# Mutating a nanobody against 3-hydroxyacyl-ACP dehydratase

The starting design is a 124-residue nanobody (VHH) modelled against the strands and adjoining loops of a 3-hydroxyacyl-ACP dehydratase from Arcobacteraceae.

Target sequence: MNLPHQAPIRFAKEIIDKGENFFIIKCSFPYIPTLPMISEAAAQSSAAFAQDNKEPIIGFLVSLKNIEKISEFTKEDYQIIISKSFNFGNMTEYKFEVSDEYTIYAKGELTIAFKTN

Starting nanobody: DVQLVESGGGLVQPGGSLRLSCAYSGSISSVFLMDWYRQAPGKERELVAGIDSDGTNYADSTNYADSVKGRFTISRDSAKNTVYLQMNSLKPEDTAVYYCNAVIRGTSPYRQYWGQGTQVTVSS

In silico complex, binder last:
Amino acid sequence: MNLPHQAPIRFAKEIIDKGENFFIIKCSFPYIPTLPMISEAAAQSSAAFAQDNKEPIIGFLVSLKNIEKISEFTKEDYQIIISKSFNFGNMTEYKFEVSDEYTIYAKGELTIAFKTN
Amino acid sequence: DVQLVESGGGLVQPGGSLRLSCAYSGSISSVFLMDWYRQAPGKERELVAGIDSDGTNYADSTNYADSVKGRFTISRDSAKNTVYLQMNSLKPEDTAVYYCNAVIRGTSPYRQYWGQGTQVTVSS
Repeated sequence: MNLPHQAPIRFAKEIIDKGENFFIIKCSFPYIPTLPMISEAAAQSSAAFAQDNKEPIIGFLVSLKNIEKISEFTKEDYQIIISKSFNFGNMTEYKFEVSDEYTIYAKGELTIAFKTN
Repeated sequence: DVQLVESGGGLVQPGGSLRLSCAYSGSISSVFLMDWYRQAPGKERELVAGIDSDGTNYADSTNYADSVKGRFTISRDSAKNTVYLQMNSLKPEDTAVYYCNAVIRGTSPYRQYWGQGTQVTVSS
């Protein structure tokens, strides 16, 4: 699965809160999402770390690991908490968690490779 | 109520060691991310080290500012609901107030929390 420049359907909608190494992102789906759709939303959410760049940065999703569904998806709207966990060359590993105010629905790790030249 | 209490600061000679503690009033398994920040006099607050976890026995993920890599180690003790910052080979430039910051799962609203800080002074 790749991260195109901007997916035709964006699941990651807005930044709710942020710190130096994390963002909380509002995510909305057109119907009850599947785990792959959740994973795509998490990958889209990683773009928040690049939003202050003066030039667009192209990133490719190169791995997903430890992806786990914790609760049944029963809604179309969620929050994703995403943080950087590791930088390695042109790659960044992110950890994410999908929740609402009271329930954790999914978690996982993803790695984005950035094209710098 | 969420309470984060730092301790372990103090005066130490260059080359010395200190261990800071950040005790969380709830279960550490509910903490998504816990970070140590520091603020030196006249400087902006900066991220020093962070630890995140999935709320289980799964492996924690850690990261460090370049200025402290190899000297500082962050870890957690789930039985005591505490995160530690072991600071070795301390230098005068490490002098700062050190703050604990946490992002806690399941709070309403979902938000980050700060401790009051603990002073570390490295001086001969």

Residues are numbered sequentially along each chain, not by an antibody scheme. In the binder's CDR1, F32 lies against target I81 and E97, L33 touches target F22, and D35 hydrogen-bonds to target N21. Framework residues Y37 and L47 meet target E20 and N21, respectively. In CDR2, D52 and D54 form salt bridges with target K95 and K107. CDR3 sets V103 and Q112 against target F22 and Y110 against target I24 and I81, while its R105 pairs with target E97 and leans on target I104.

All structures and binding effects here are computed predictions, and experiments might show something different.

## T56M

The CDR2 mutation T56M is predicted to be neutral. Threonine only grazes target K107, and the longer, nonpolar methionine finds no consistent partner, although the pose shifts. There seems to be little contact to lose here, and the starting design is kept.

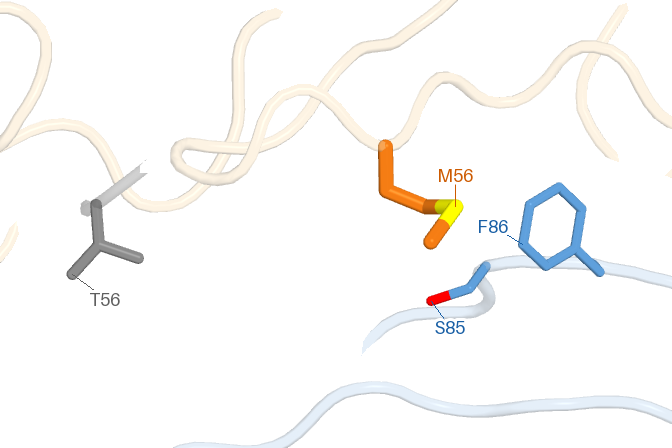
T56M near target S85 and F86, with the old binder laid onto the new pose, the old side chain in gray, the new one in orange and target residues in blue. Dashes in these pictures mark polar contacts in a single prediction; the text follows the consensus of the predictions, so the two can differ.

## D35V

In CDR1, D35V is predicted to be deleterious. Aspartate hydrogen-bonds to target N21, which a valine side chain cannot do, and the variant has no reliable placement on the target. This polar link may help position the nanobody.

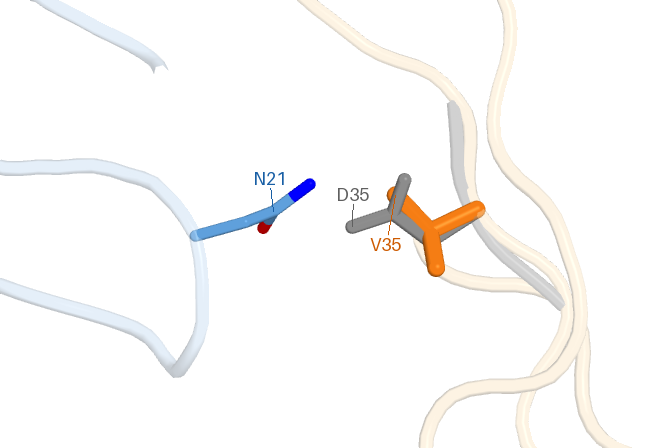
D35V beside target N21, with the variant laid onto the earlier design's pose.

## V103T

Changing V103 in CDR3 to threonine is predicted to be deleterious. Valine rests against target F22, whereas the variant's pose is uncertain. Threonine has nearly the same shape but trades a methyl group for a hydroxyl, so polarity is probably unwelcome beside this aromatic ring.

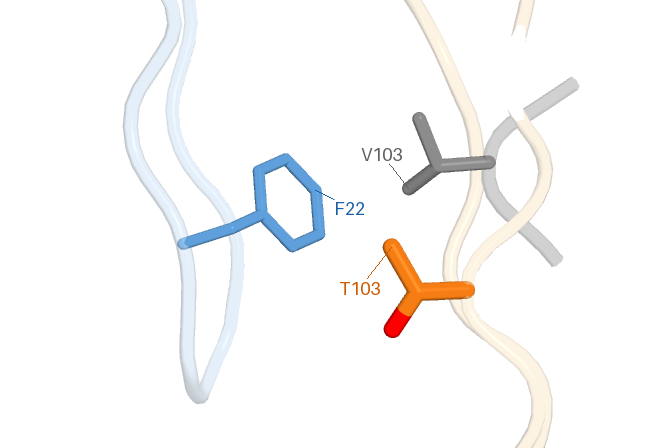
V103T shown with target F22.

## R105E

The charge reversal R105E is predicted to be deleterious. Arginine forms a salt bridge with target E97 and touches target I104. With glutamate, no dependable pose emerges, plausibly because attraction to target E97 becomes repulsion.

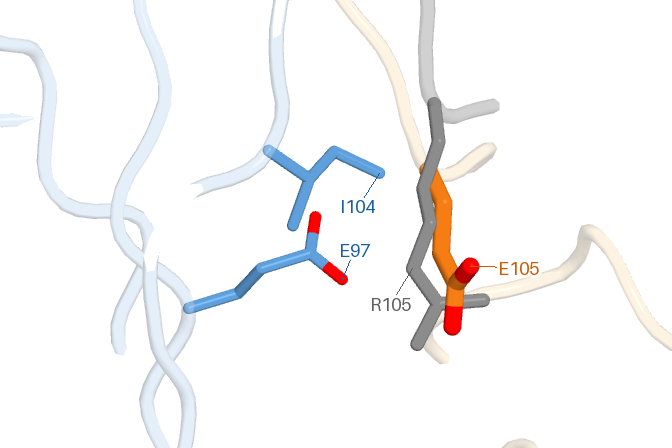
R105E shown with target E97 and I104.

## V103G

A deleterious effect is predicted for V103G. Glycine removes the side chain that meets target F22, and the binder can no longer be placed with confidence. Lost nonpolar contact and a more flexible backbone could both contribute.

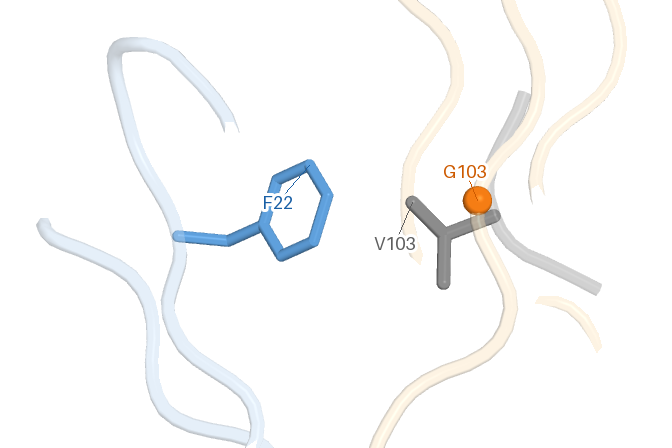
V103G beside target F22, with the variant laid onto the earlier design's pose.

## Y110R

The CDR3 mutation Y110R is predicted to be strongly beneficial. Tyrosine lies against target I24 and I81, yet the arginine replacing it makes no lasting target contact. Instead, the pose shifts and other binder residues take over that surface: V103 reaches target I81, while R111 settles against target I24 and hydrogen-bonds to target Q79.

The gain therefore appears indirect, with a residue giving up its own contacts and allowing its neighbours a better arrangement. Y110R is carried forward in the best design so far.

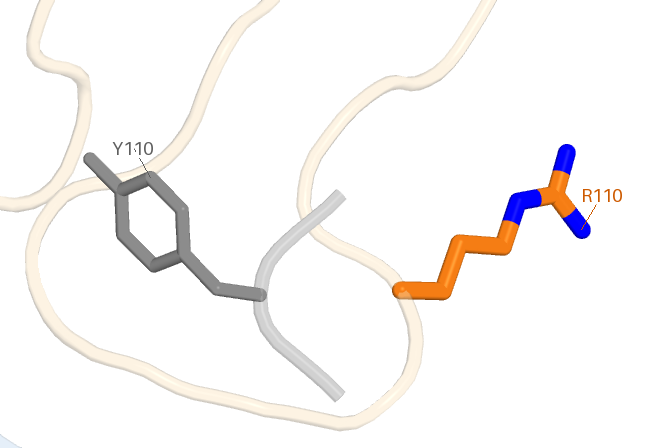
Y110R with the old binder laid onto the new pose and no target residue close enough to be drawn.

## F32L

Added to the Y110R design, F32L is predicted to be strongly deleterious. Phenylalanine spans target I81, K95 and E97, but the leucine variant has no trustworthy pose. A broad ring can cover both an isoleucine and the hydrocarbon stems of charged residues, which suggests that size and shape matter here as well as hydrophobicity.

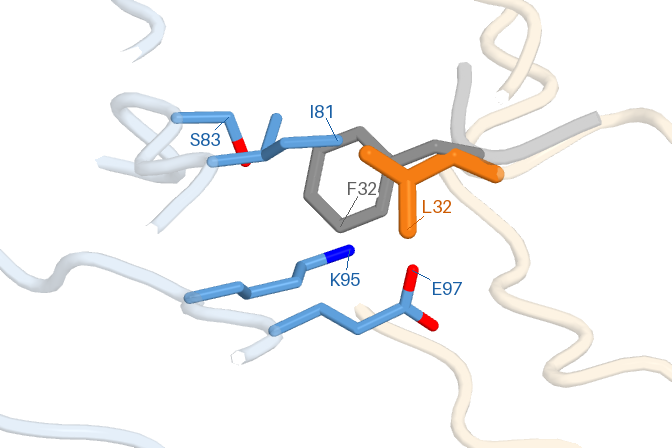
F32L shown with target I81, S83, K95 and E97.

## V103P

For V103P, the prediction is strongly deleterious. Valine now touches both target F22 and I81, and replacing it leaves the docking uncertain. Proline is nonpolar, but it restricts the backbone and lacks an amide hydrogen, so it may distort the base of CDR3. Together with threonine and glycine, it points to a need for a nonpolar side chain on an undisturbed backbone.

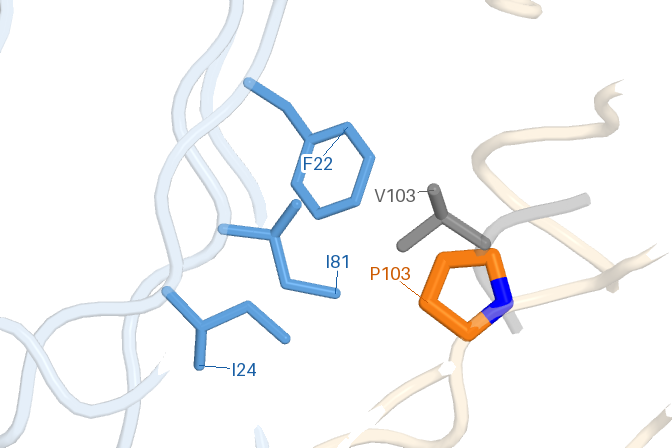
V103P shown with target F22, I24 and I81.

## R105N

In the Y110R background, R105N is predicted to be neutral. Asparagine replaces the salt bridge to target E97 with a hydrogen bond and keeps the contact with target I104. Binder F32 also gains a contact with target I82. An uncharged polar partner for target E97 seems sufficient in this setting, but the best design so far retains arginine.

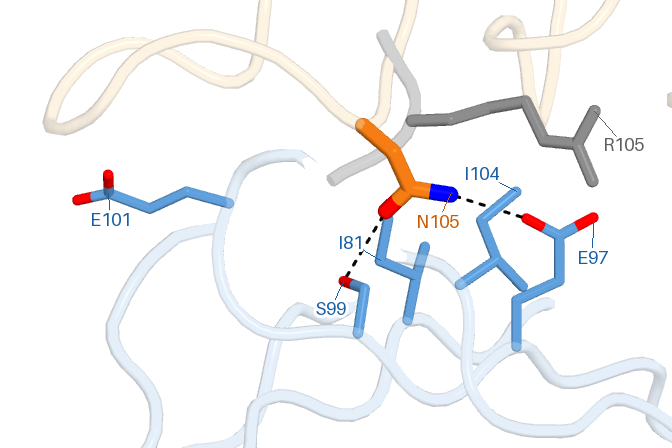
R105N shown with target I81, E97, S99, E101 and I104.

## G106T

The CDR3 mutation G106T is predicted to be beneficial. Glycine only brushes target S99, D100, E101 and I104, whereas threonine fits against the target loop at E101, Y102 and T103. The backbone of binder R105 gains a hydrogen bond to target S99, and binder S108 and target E101 bond backbone to backbone. Farther away, binder D60 meets target F86, while binder F32 loses touch with target K95.

Threonine's small, branched side chain probably adds contact surface while steadying CDR3 for backbone pairing. The best design so far now carries Y110R and G106T.

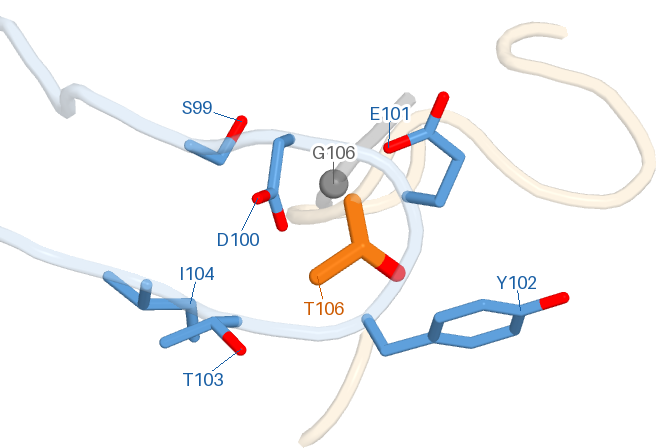
G106T shown with the target stretch from S99 to I104.

## T106R

Replacing the new threonine with arginine, T106R, is predicted to be strongly deleterious. Contact across target E101, Y102 and T103 gives way to a hydrogen bond to the backbone of target E101, and the pose shifts. Binder L33 leaves target F22, binder D35 loses its bond to target N21, and binder Y37 switches its hydrogen bond from the backbone of target E20 to N21.

A new salt bridge from binder R45 to target E20 and a contact between binder F32 and target F96 do not compensate. Arginine may be too long for this site, displacing the nanobody and disturbing distant contacts.

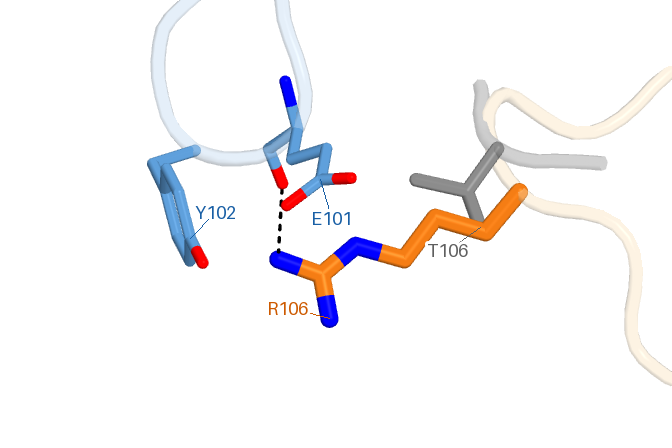
T106R near target E101 and Y102, with the old binder laid onto the new pose.

## R105N with G106T present

When R105N is made in the design carrying Y110R and G106T, it is predicted to be strongly deleterious. Asparagine again trades the salt bridge to target E97 for a hydrogen bond, and the backbone bond to target S99 survives. This time, however, the contact with target I104 disappears. Binder T107 also loses its contacts with target Q79 and D100, including a backbone hydrogen bond to the latter.

Removing a positive charge near target K107 does not offset this, nor do new contacts from binder F32 to target I82, K95 and F96. Arginine may now support the fit of CDR3 along the target loop. A mutation that is neutral in one background need not stay neutral in another.

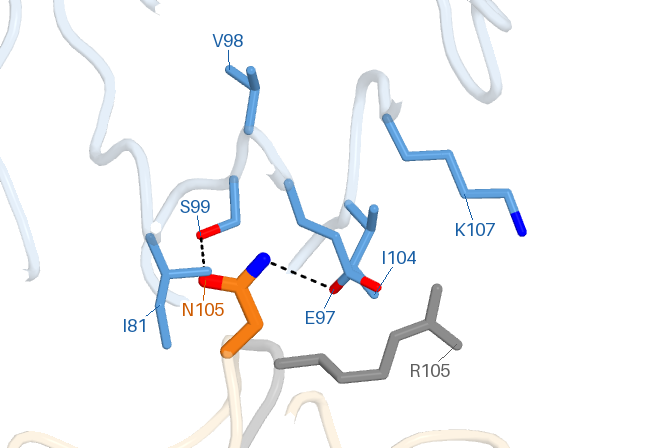
R105N shown with target I81, E97, V98, S99, I104 and K107.

## R111K

The charge-preserving mutation R111K is predicted to be strongly deleterious. Arginine lies against target I24 and hydrogen-bonds to target Q79 and S99. Lysine only skims target D17 and I24, although binder R105 gains closer contact with target E97. Positive charge alone appears insufficient: arginine's flat guanidinium group donates hydrogen bonds in a geometry that lysine cannot reproduce.

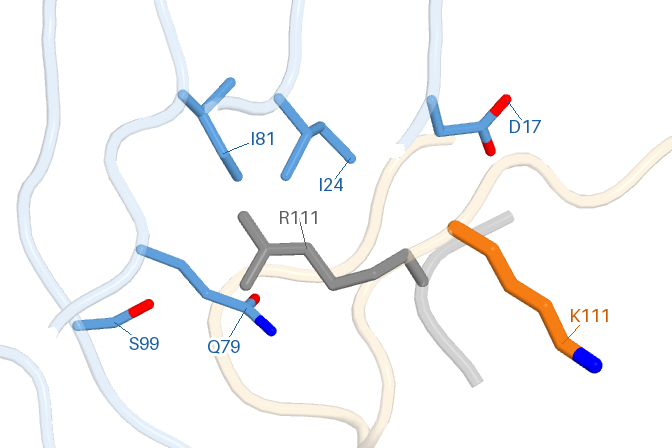
R111K shown with target D17, I24, Q79, I81 and S99.

## D35F

Introducing an aromatic ring with D35F is predicted to be strongly deleterious. Phenylalanine cannot make aspartate's hydrogen bond to target N21, and the variant has no well-defined pose. As with valine, losing the polar partner is a likely cause, and the ring may add crowding.

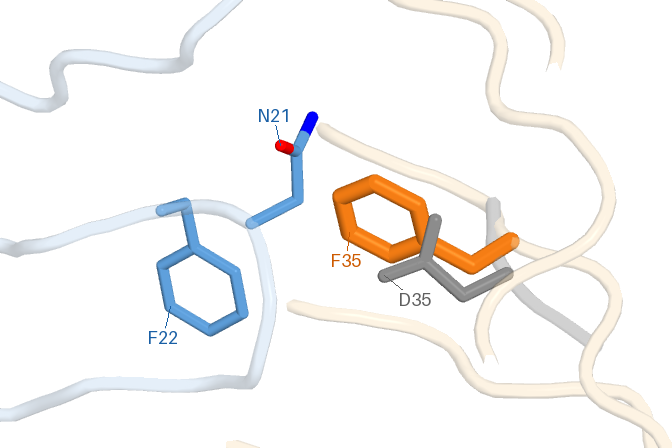
D35F shown with target N21 and F22.

## S53K

In CDR2, S53K is predicted to be strongly deleterious. Serine has only marginal contact with target K95 and E97, and lysine likewise with K95, so direct contacts explain little. Elsewhere, binder D54 loses its salt bridge to target K95 and binder Y58 leaves target S85, while binder F32 gains contact and a backbone hydrogen bond with target K95. An added positive charge may upset the way the acidic CDR2 holds that target lysine.

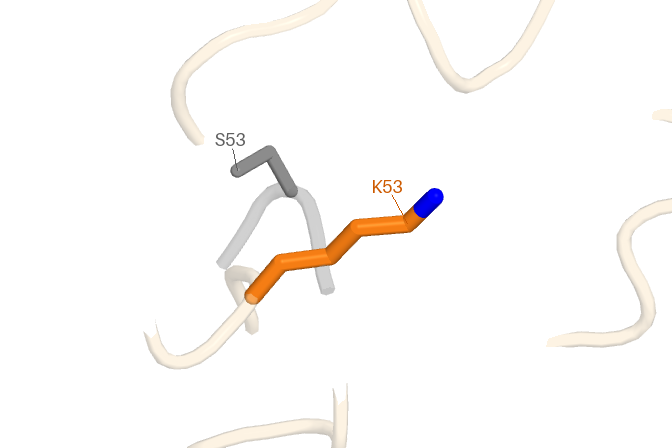
S53K with the old binder laid onto the new pose and no target residue near enough to be drawn.

## R111S

Shortening the side chain with R111S is predicted to be deleterious. Serine hydrogen-bonds to target D17 but gives up arginine's contacts with target I24, Q79 and S99. Binder T107 loses its side-by-side contact with target D100 and its bond to the backbone of target E101, while binder F32 regains target K95. The result again suggests that arginine's reach and bonding pattern matter. The new hydrogen bond may explain why serine costs less than lysine.

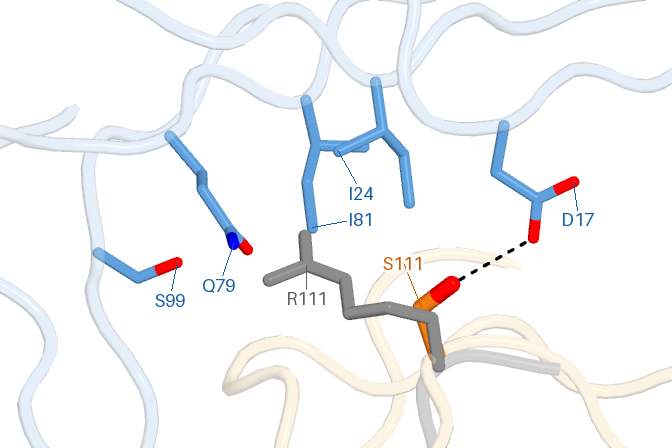
R111S shown with target D17, I24, Q79, I81 and S99.

## L33Y

The CDR1 mutation L33Y is predicted to be deleterious. Leucine sits against target F22, whereas tyrosine meets target K95 in a different pose. The larger ring probably does not fit the space that leucine occupies, and leucine is retained.

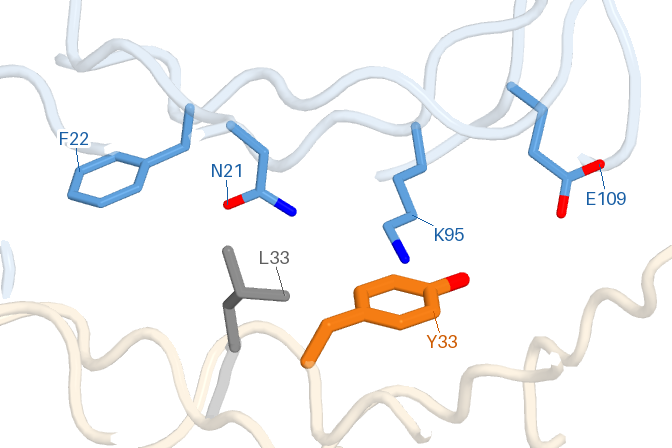
L33Y shown with target N21, F22, K95 and E109.

## The resulting design

The best design overall carries Y110R and G106T. Together they are predicted to be strongly beneficial relative to the start, although confidence in the modelled interface is only moderate.

Final nanobody: DVQLVESGGGLVQPGGSLRLSCAYSGSISSVFLMDWYRQAPGKERELVAGIDSDGTNYADSTNYADSVKGRFTISRDSAKNTVYLQMNSLKPEDTAVYYCNAVIRTTSPRRQYWGQGTQVTVSS

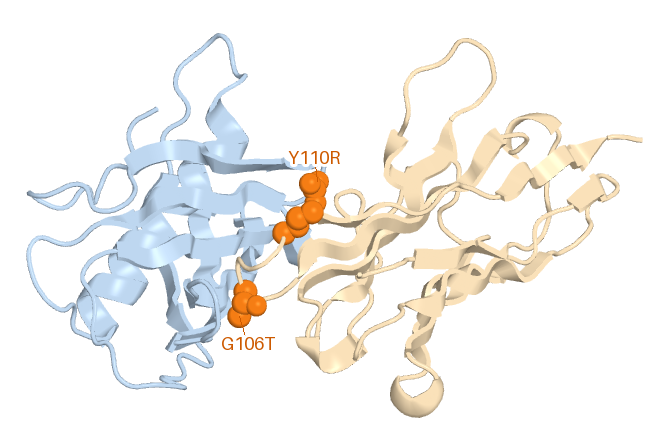
The whole final complex, with the target in pale blue, the binder in pale orange and the side chains changed by Y110R and G106T as orange spheres.

## What this target wants from a binder

The predictions favor well-fitted nonpolar side chains over target F22 and I81: an aromatic ring at binder position 32, leucine at 33 and valine at 103. Around this patch they favor specific polar partners, with binder D35 bonding to target N21 and binder R111 to target Q79 and S99. Binder R105 pairs with target E97, and asparagine is an adequate substitute only before G106T is added. Binder D52 and D54 pair with target K95, though neither is tested by mutation.

In CDR3, the predictions favor a compact threonine at position 106, which fits the target loop while binder T107 and S108 bond to the backbone of target D100 and E101. They also favor arginine over tyrosine at binder position 110, apparently for the pose it permits.

The changes they disfavor in the binder are a smaller aliphatic residue at 32, a bulky one at 33 or 106, a nonpolar one at 35, positive charge at 53 and negative charge at 105. Polarity or altered backbone freedom at 103 is also disfavored, as is replacing R111, even with a residue of the same charge.